Q: What surface does the binder cover? The target is a crustacean hexosyltransferase, possibly just one domain: MEVRVLCWVMTQPKNHESKARHIKATWGRRCNILLFMSSVNDSSLPAIALPVGEGREHLWEKTREAFRYIYQRHFQDADWFFKADDDT

The starting binder is a nanobody: QVQLVESGGGSVQPGGSLRLSCVVSGYTDSVIITGWFRQVPGKGLEWVSGIETDDGYTYYADSVKGRFTISQDNAKNTVYLQMNSLKPEDTAMYYCAAFAEVEGHFGLRTYWGKGTQVTVSS

Folding the sequences together gives this model.
């Protein structure tokens, strides 16, 4: 049986139209579920607004909030869960 | 490589209490979140609660806030769910579930216990 894969990509609002959309159009297609973790929602990606600010000083908090979101909302939706950056 | 074994289920009257236990074994250092899901027969799984291994941060579904308390004893590799003020709608199979890191920084993997039954009825 196929392994279900969820990928989440750490991104930010200024990168939604460039980096996040590029990922969605390319390697993101290999993920069964693809989520972008951001500070604002964008249903077209989709991007999830996490309750943290943007910037390197918030990266640890943002990663922690992404774990919590995925555990509570998506734990049953996949077998493997991969983190990526939008790779500036 | 991580095993989860639940216990503590049973039958109680409305308003009663139960404490569930989940013993975590194997590569326990890789576990980052442990928590509970529940399933009423014929319904989907519902997330109940979670606890982060490193700092003990806890979080709950709205339906159980104020009635259920999740905790951990890392010396015993055990996570607990104290369920107070139980209602008939809490009747479900309760599953312990964990996120664990995969070697080599590739992500997380899920582990599930076999479940323990909780029945709340008059």
């Amino acid at each position: 049986m196929e392994v279900r894969v969820l990928c989440w990509v750490m991104t930010q609002p200024k990168n939604h139209e460039s980096k996040a959309r590029h990922i969605k159009a390319t390697w993101g297609r290999r993920c069964n579920i693809l989520l972008f973790m951001s500070s604002v929602n964008d249903s077209s990606l989709p991007a999830i607004a996490l309750p943290v600010g943007e910037g390197r000083e918030h990266l640890w908090e943002k990663t922690r909030e992404a774990f919590r979101y995925i555990y509570q909302r998506h734990f049953q939706d996949a077998d493997w869960f991969f983190k990526a950056d939008d790779d500036t | 490589q991580v095993q989860l074994v639940e216990s503590g289920g049973g039958s109680v009257q409305p308003g009663g209490s139960l404490r569930l236990s989940c013993v975590v074994s194997g590569y326990t250092d890789s576990v980052i979140i442990t928590g509970w899901f529940r399933q009423v027969p014929g319904k989907g799984l519902e997330w109940v609660s979670g606890i982060e291994t490193d700092d003990g941060y806890t979080y709950y579904a709205d339906s159980v806030k104020g009635r259920f308390t999740i905790s951990q004893d890392n010396a015993k590799n055990t996570v607990y769910l104290q369920m107070n003020s139980l209602k008939p709608e809490d009747t479900a199979m309760y599953y312990c579930a964990a996120f664990a890191e995969v070697e080599g920084h590739f992500g997380l993997r899920t582990y599930w216990g076999k479940g323990t039954q909780v029945t709340v009825s008059s």

A: It covers a helix bearing the target's Arg64, Phe67, Arg68 and Tyr71, the following loop with Phe75 and Gln76, and strand residues Trp8, Trp80 and Phe81. Numbering is sequential along each chain, not by an antibody scheme. All structures and binding outcomes here are computed, not measured.

Q: What does Y59F/F106H do? Binder Tyr59 in CDR2 rests against target Arg68 and Tyr71, while Phe106 in CDR3 grazes target Phe81 and Phe82.

A: The pair is expected to enhance affinity and becomes the current lead. Phe59 keeps both partners, suggesting the hydroxyl is dispensable, and His106 lies lightly against target Phe82 and Lys83. Neither change can be credited alone.

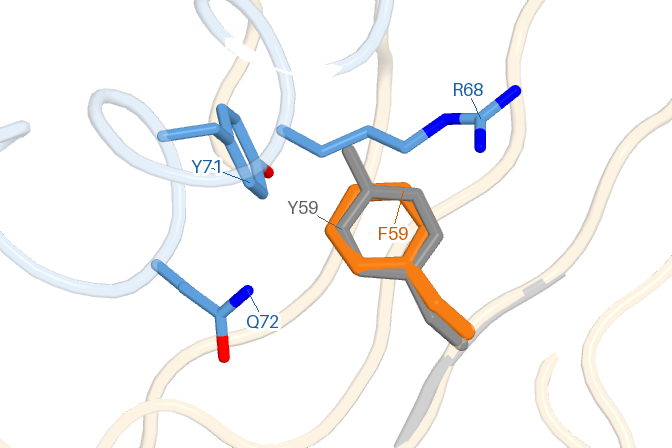
Y59F beside target Arg68, Tyr71 and Gln72, with the old side chain gray, the new one orange and target residues blue. Only one of the repeated predictions is pictured each time, with dashes for its possible hydrogen bonds; the discussion ignores those that don't recur across predictions.

Q: What about G35R/Y111W? Binder Gly35 in CDR1 hydrogen-bonds through its backbone to target Tyr71, and Tyr111 in CDR3 brushes target Phe75.

A: This trial is expected to reduce affinity sharply. The hydrogen bond disappears, binder Phe37 leaves target Tyr71, and Trp111 finds no lasting partner. Arginine may be too bulky for the space glycine leaves around Tyr71.

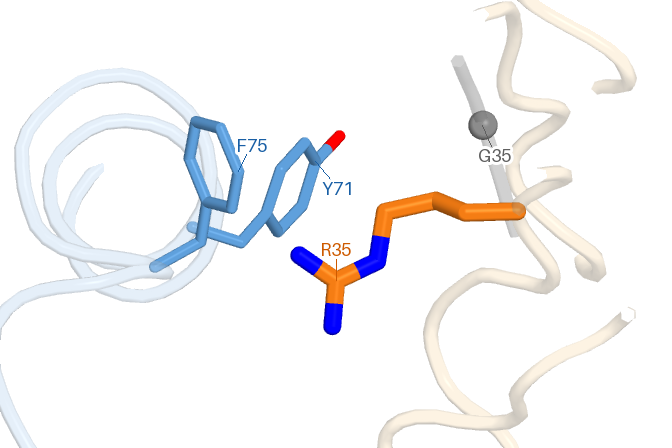
G35R with target Tyr71 and Phe75.

Q: And I33Y/F99L? Binder Ile33 contacts target Phe67 and Tyr71; Phe99 in CDR3 sits among target Ile70, Tyr71, Phe75 and Phe81.

A: Affinity is expected to fall. Tyr33 trades Phe67 for Phe75, Leu99 keeps only Phe75 and Phe81, and binder Gly35, Phe37 and Trp47 lose Tyr71. That rearrangement probably matters, though either change could cause it.

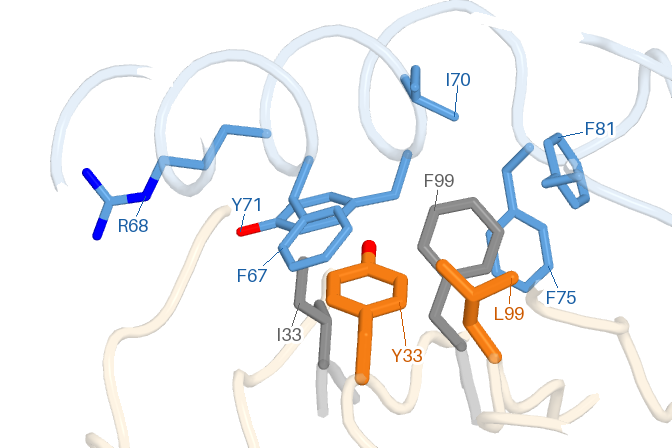
I33Y/F99L with target Phe67, Ile70, Tyr71, Phe75 and Phe81.

Q: How does L108F fare? Binder Leu108 in CDR3 touches target Trp8 and Phe67, and pairs backbone to backbone with Phe81.

A: It is expected to enhance affinity and joins the current lead. Phe108 keeps those contacts and also leans on Phe81. Binder Phe99 now reaches target Trp8 and Phe67, and His106 hydrogen-bonds to the target's Lys83 backbone. The larger ring seems to fill out an aromatic cluster.

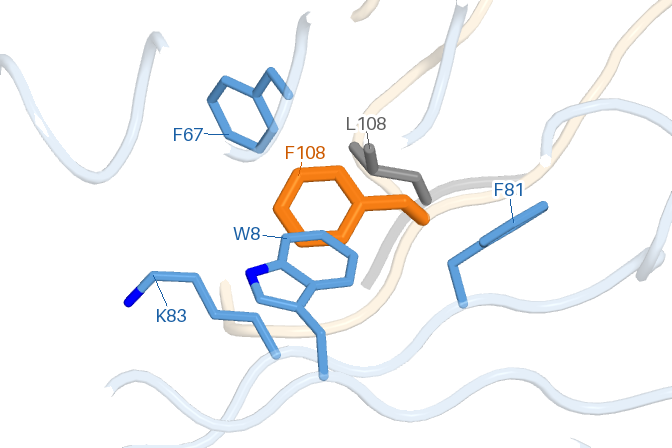
L108F with target Trp8, Phe67, Phe81 and Lys83.

Q: What follows from F59H/T110D? Binder Phe59 lies on target Arg68 and Tyr71, and Thr110 in CDR3 on target Phe75 and Phe81.

A: A large reduction in affinity is expected. No reliable binding arrangement emerges, so contacts cannot explain it. Possibly the more polar side chains suit these aromatic neighbours poorly.

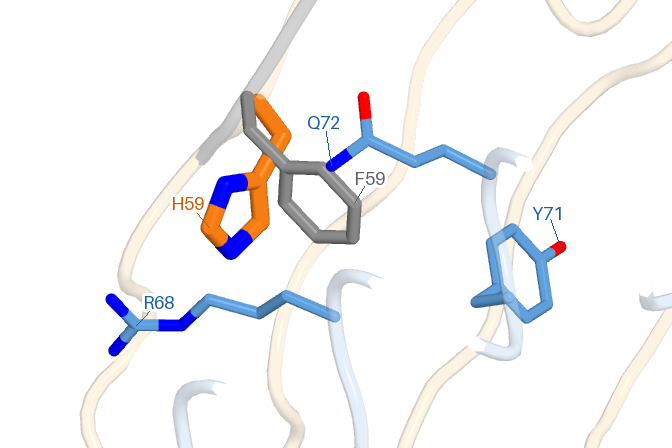
F59H, laid onto the earlier design's pose, with target Arg68, Tyr71 and Gln72.

Q: Does T34V matter? Binder Thr34 in CDR1 only skims target Tyr71.

A: Expected affinity is about unchanged, so the current lead stays. Valine is just as peripheral, suggesting the hydroxyl contributes little.

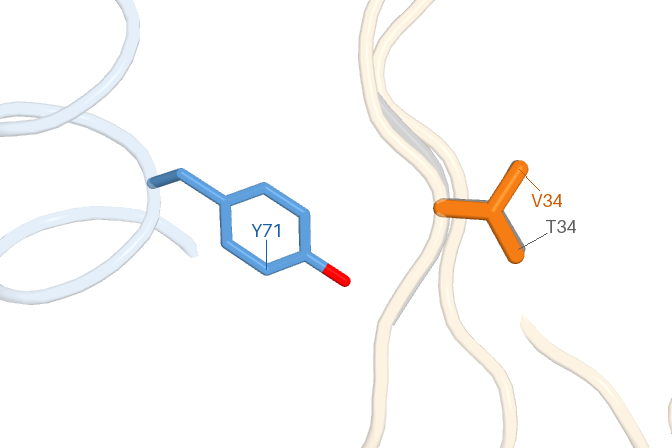
T34V beside target Tyr71.

Q: What about A98L/F108A? Binder Ala98 grazes target Tyr71 and Phe75, while Phe108 nestles against target Trp8, Phe67 and Phe81.

A: Together they are expected to reduce affinity greatly. Ala108 retains only the backbone bond, binder Phe99 loses target Trp8, and Leu98 merely brushes Phe75. Hollowing out the aromatic cluster is a likely cause, though Leu98 may contribute.

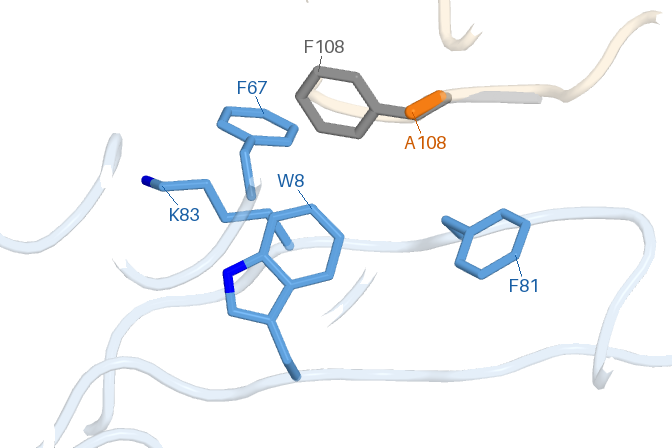
F108A with target Trp8, Phe67, Phe81 and Lys83.

Q: And I32V/F108L? Binder Ile32 in CDR1 touches target Phe67, one of Phe108's partners.

A: This is expected to reduce affinity. Val32 still reaches Phe67, but returning to Leu108 undoes the contacts gained with phenylalanine, including those of binder Phe99 and His106. That probably explains the loss.

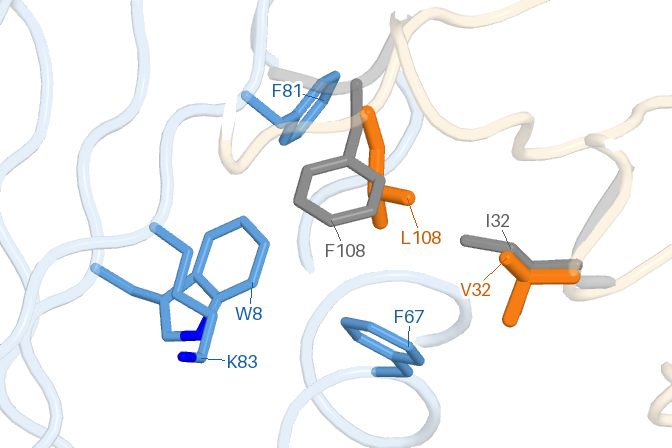
I32V/F108L with target Trp8, Phe67, Phe81 and Lys83.

Q: How does I32F/F59D compare? Binder Ile32 meets target Phe67, and Phe59 covers target Arg68 and Tyr71.

A: Expected affinity drops steeply. Phe32 still contacts Phe67, while Asp59 gives up both partners for a hydrogen bond to target Gln72. That looks a poor exchange, although the bulkier Phe32 could also hurt.

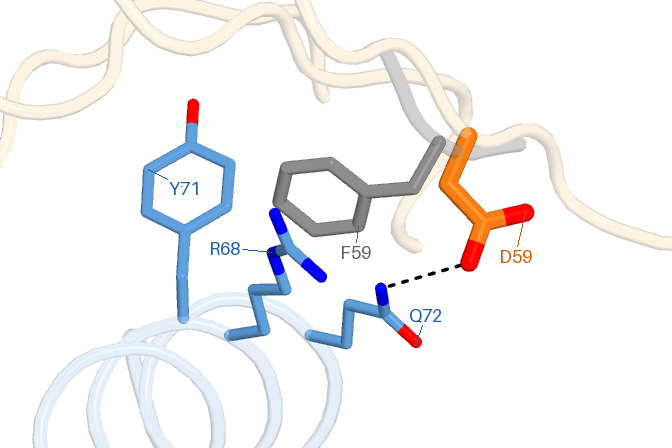
F59D with target Arg68, Tyr71 and Gln72.

Q: What does Y57T/F108L do? Binder Tyr57 in CDR2 lies along target Arg68, and Phe108 against target Trp8, Phe67 and Phe81.

A: It is expected to reduce affinity substantially. Thr57 leaves Arg68 and hydrogen-bonds to target Arg64. Leu108 again loosens the cluster, and binder Leu45 loses its bond to target Gln76. The drop exceeds that with I32V/F108L, hinting that Tyr57 matters too.

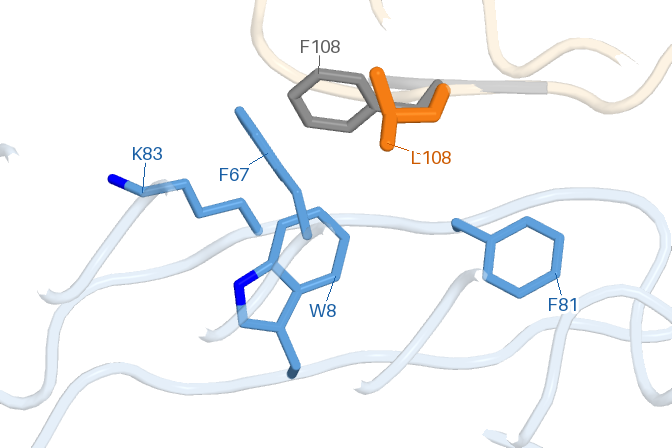
F108L with target Trp8, Phe67, Phe81 and Lys83.

Q: And Y57I/Y111R? Binder Tyr57 rests on target Arg68, while Tyr111 hardly reaches target Phe75.

A: The expected effect is reduced affinity. Ile57 only skims target Arg64 and Arg68, and Arg111 stays marginal. A flat ring probably supports arginine better than a branched side chain does.

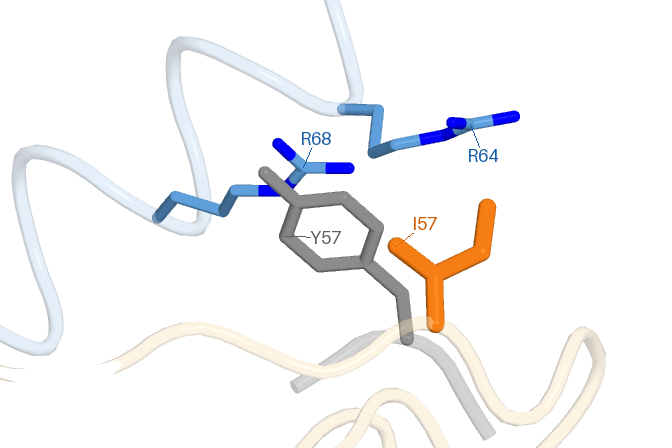
Y57I with target Arg64 and Arg68.

Q: What about F59E alone, replacing the binder ring that meets target Arg68 and Tyr71?

A: It is expected to reduce affinity. Like aspartate, Glu59 hydrogen-bonds to target Gln72 and forms no salt bridge with Arg68. This single change suggests that the ring's contact is worth more than the polar bond.

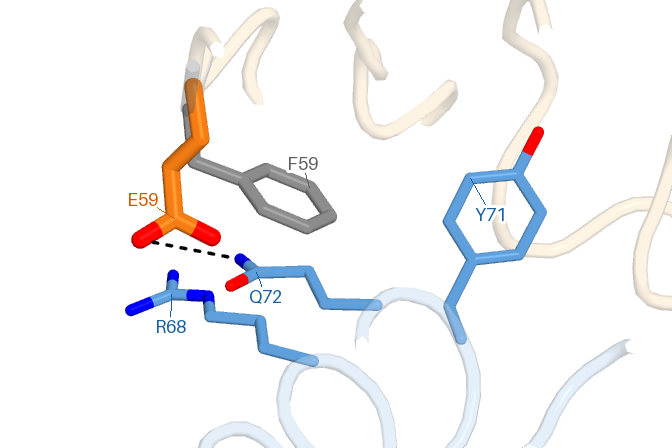
F59E with target Arg68, Tyr71 and Gln72.

Q: How does G107V/T110R fare? Binder Gly107 grazes target Phe81, and Thr110 contacts target Phe75 and Phe81.

A: These changes are expected to enhance affinity, and both enter the current lead. Val107 settles against target Trp80. Arg110 keeps both aromatic partners, hydrogen-bonds to the target backbone at Phe75, Gln76 and Ala78, and forms a salt bridge with Asp79. Its long, charged side chain seems well matched to this loop, but Val107 may share the credit.

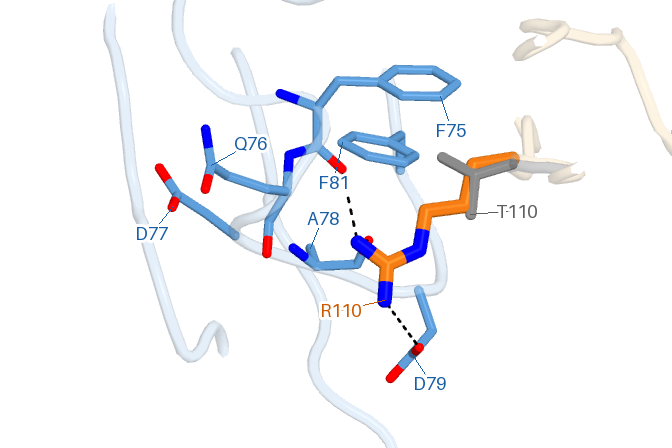
T110R with target Phe75, Gln76, Ala78, Asp79 and Phe81.

Q: What about A98L/F99D? Binder Ala98 is at the fringe of the contact, while Phe99 touches target Trp8, Phe67, Tyr71, Phe75 and Phe81.

A: Affinity is expected to be far lower. Asp99 keeps only Tyr71, Leu98 has no stable partner, and binder Phe108 loses target Trp8. A charge among these rings is probably costly, though the effect of Leu98 cannot be separated.

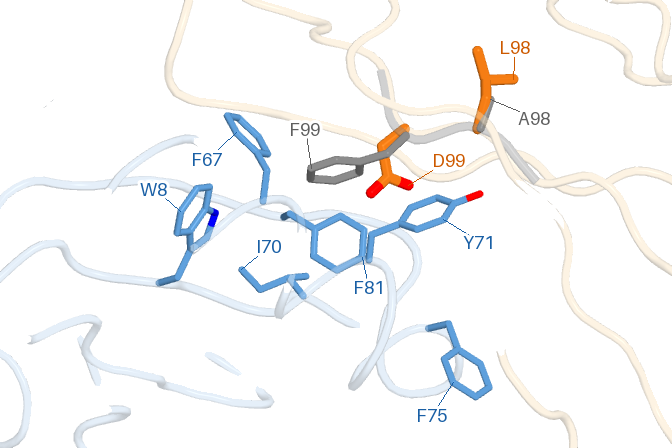
A98L/F99D with target Trp8, Phe67, Tyr71, Phe75 and Phe81.

Q: And A97F? Binder Ala97 in CDR3 touches target Phe75 and hydrogen-bonds through its backbone to Tyr71.

A: This change is expected to reduce affinity severely. Phe97 contacts both rings, but target Tyr71 loses its hydrogen bonds to binder positions 35 and 97, and its contact with Phe37. The added bulk apparently pushes Tyr71 out of place.

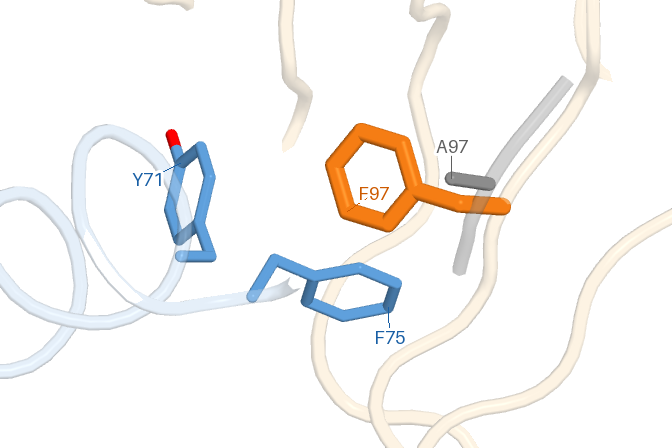
A97F with target Tyr71 and Phe75.

Q: What does T34D/R110M do? Binder Thr34 brushes target Tyr71, while Arg110 bonds to the target loop and its Asp79.

A: Affinity is expected to stay roughly level, and the current lead is kept. Asp34 remains peripheral. Met110 drops the polar bonds and lies against target Tyr71 and Phe81. Nonpolar contact may compensate, so the salt bridge does not appear essential.

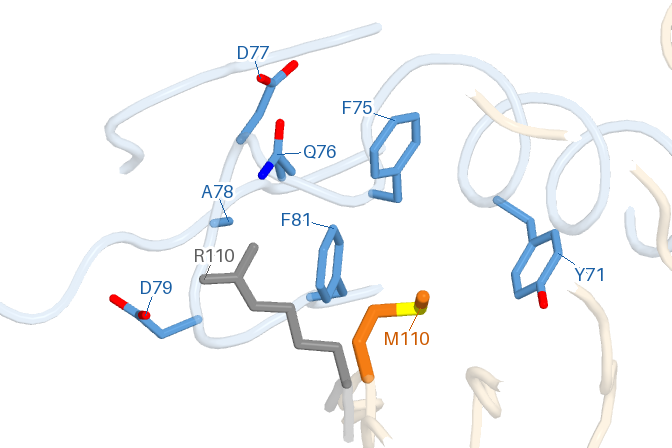
R110M with target Tyr71, Phe75, Asp79 and Phe81.

Q: And F99L/F108Y? Both binder rings touch target Trp8, Phe67 and Phe81; Phe99 also meets Tyr71 and Phe75, and Phe108 meets Lys83.

A: Little difference in affinity is expected, so neither is adopted. Leu99 holds Phe67, Phe75 and Phe81, while Tyr108 keeps Trp8, Phe67 and the backbone bond. The thinner contacts do not explain the tie. Leucine's tolerance here hints that I33Y drove the earlier I33Y/F99L loss, although the surrounding residues differ.

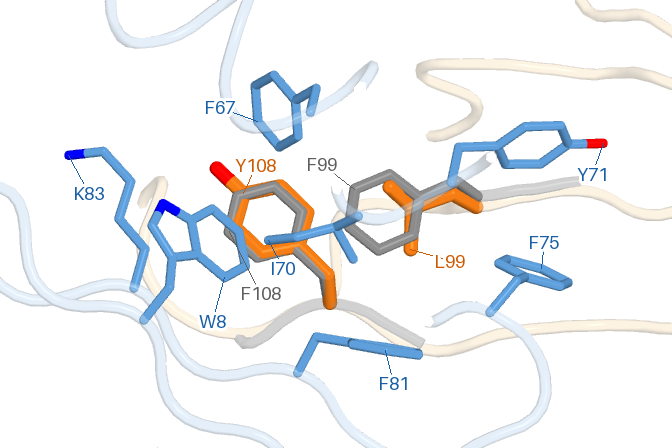
F99L/F108Y with target Trp8, Phe67, Tyr71, Phe75, Phe81 and Lys83.

Q: Which design comes out best?

A: The one carrying Y59F/F106H/G107V/L108F/T110R. Its interface is confidently modelled, and its expected affinity is far above that of the starting nanobody.

Its sequence is: QVQLVESGGGSVQPGGSLRLSCVVSGYTDSVIITGWFRQVPGKGLEWVSGIETDDGYTFYADSVKGRFTISQDNAKNTVYLQMNSLKPEDTAMYYCAAFAEVEGHHVFRRYWGKGTQVTVSS

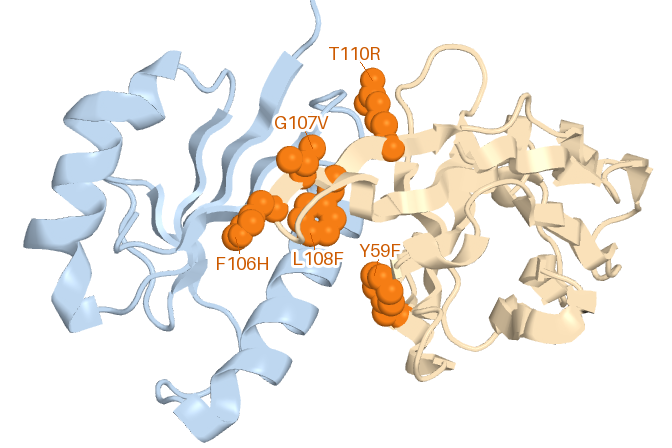
The final complex, with the target pale blue, the binder pale orange and side chains that differ from the start as orange spheres.

Q: What does this target want from a binder?

A: The predictions favor large nonpolar side chains against the target's Trp8, Phe67, Phe75 and Phe81: an aromatic ring at binder position 108, and phenylalanine or perhaps leucine at 99. They favor rings at binder 57 and 59 against target Arg68, with Glu52 and Asp55 retained as salt-bridge partners for Arg68 and Arg64. Small residues at binder 35 and 97 appear to let target Tyr71 reach the backbone, with Ile33, Phe37 and Trp47 around it.

Binder position 110 seems to suit a long side chain, arginine or methionine, in designs with Val107 against target Trp80, while position 34 is tolerant. The predictions argue against bulk at 35 or 97, against shrinking 57 or 108, and against acids at 59 or, less certainly, at 99 and 110.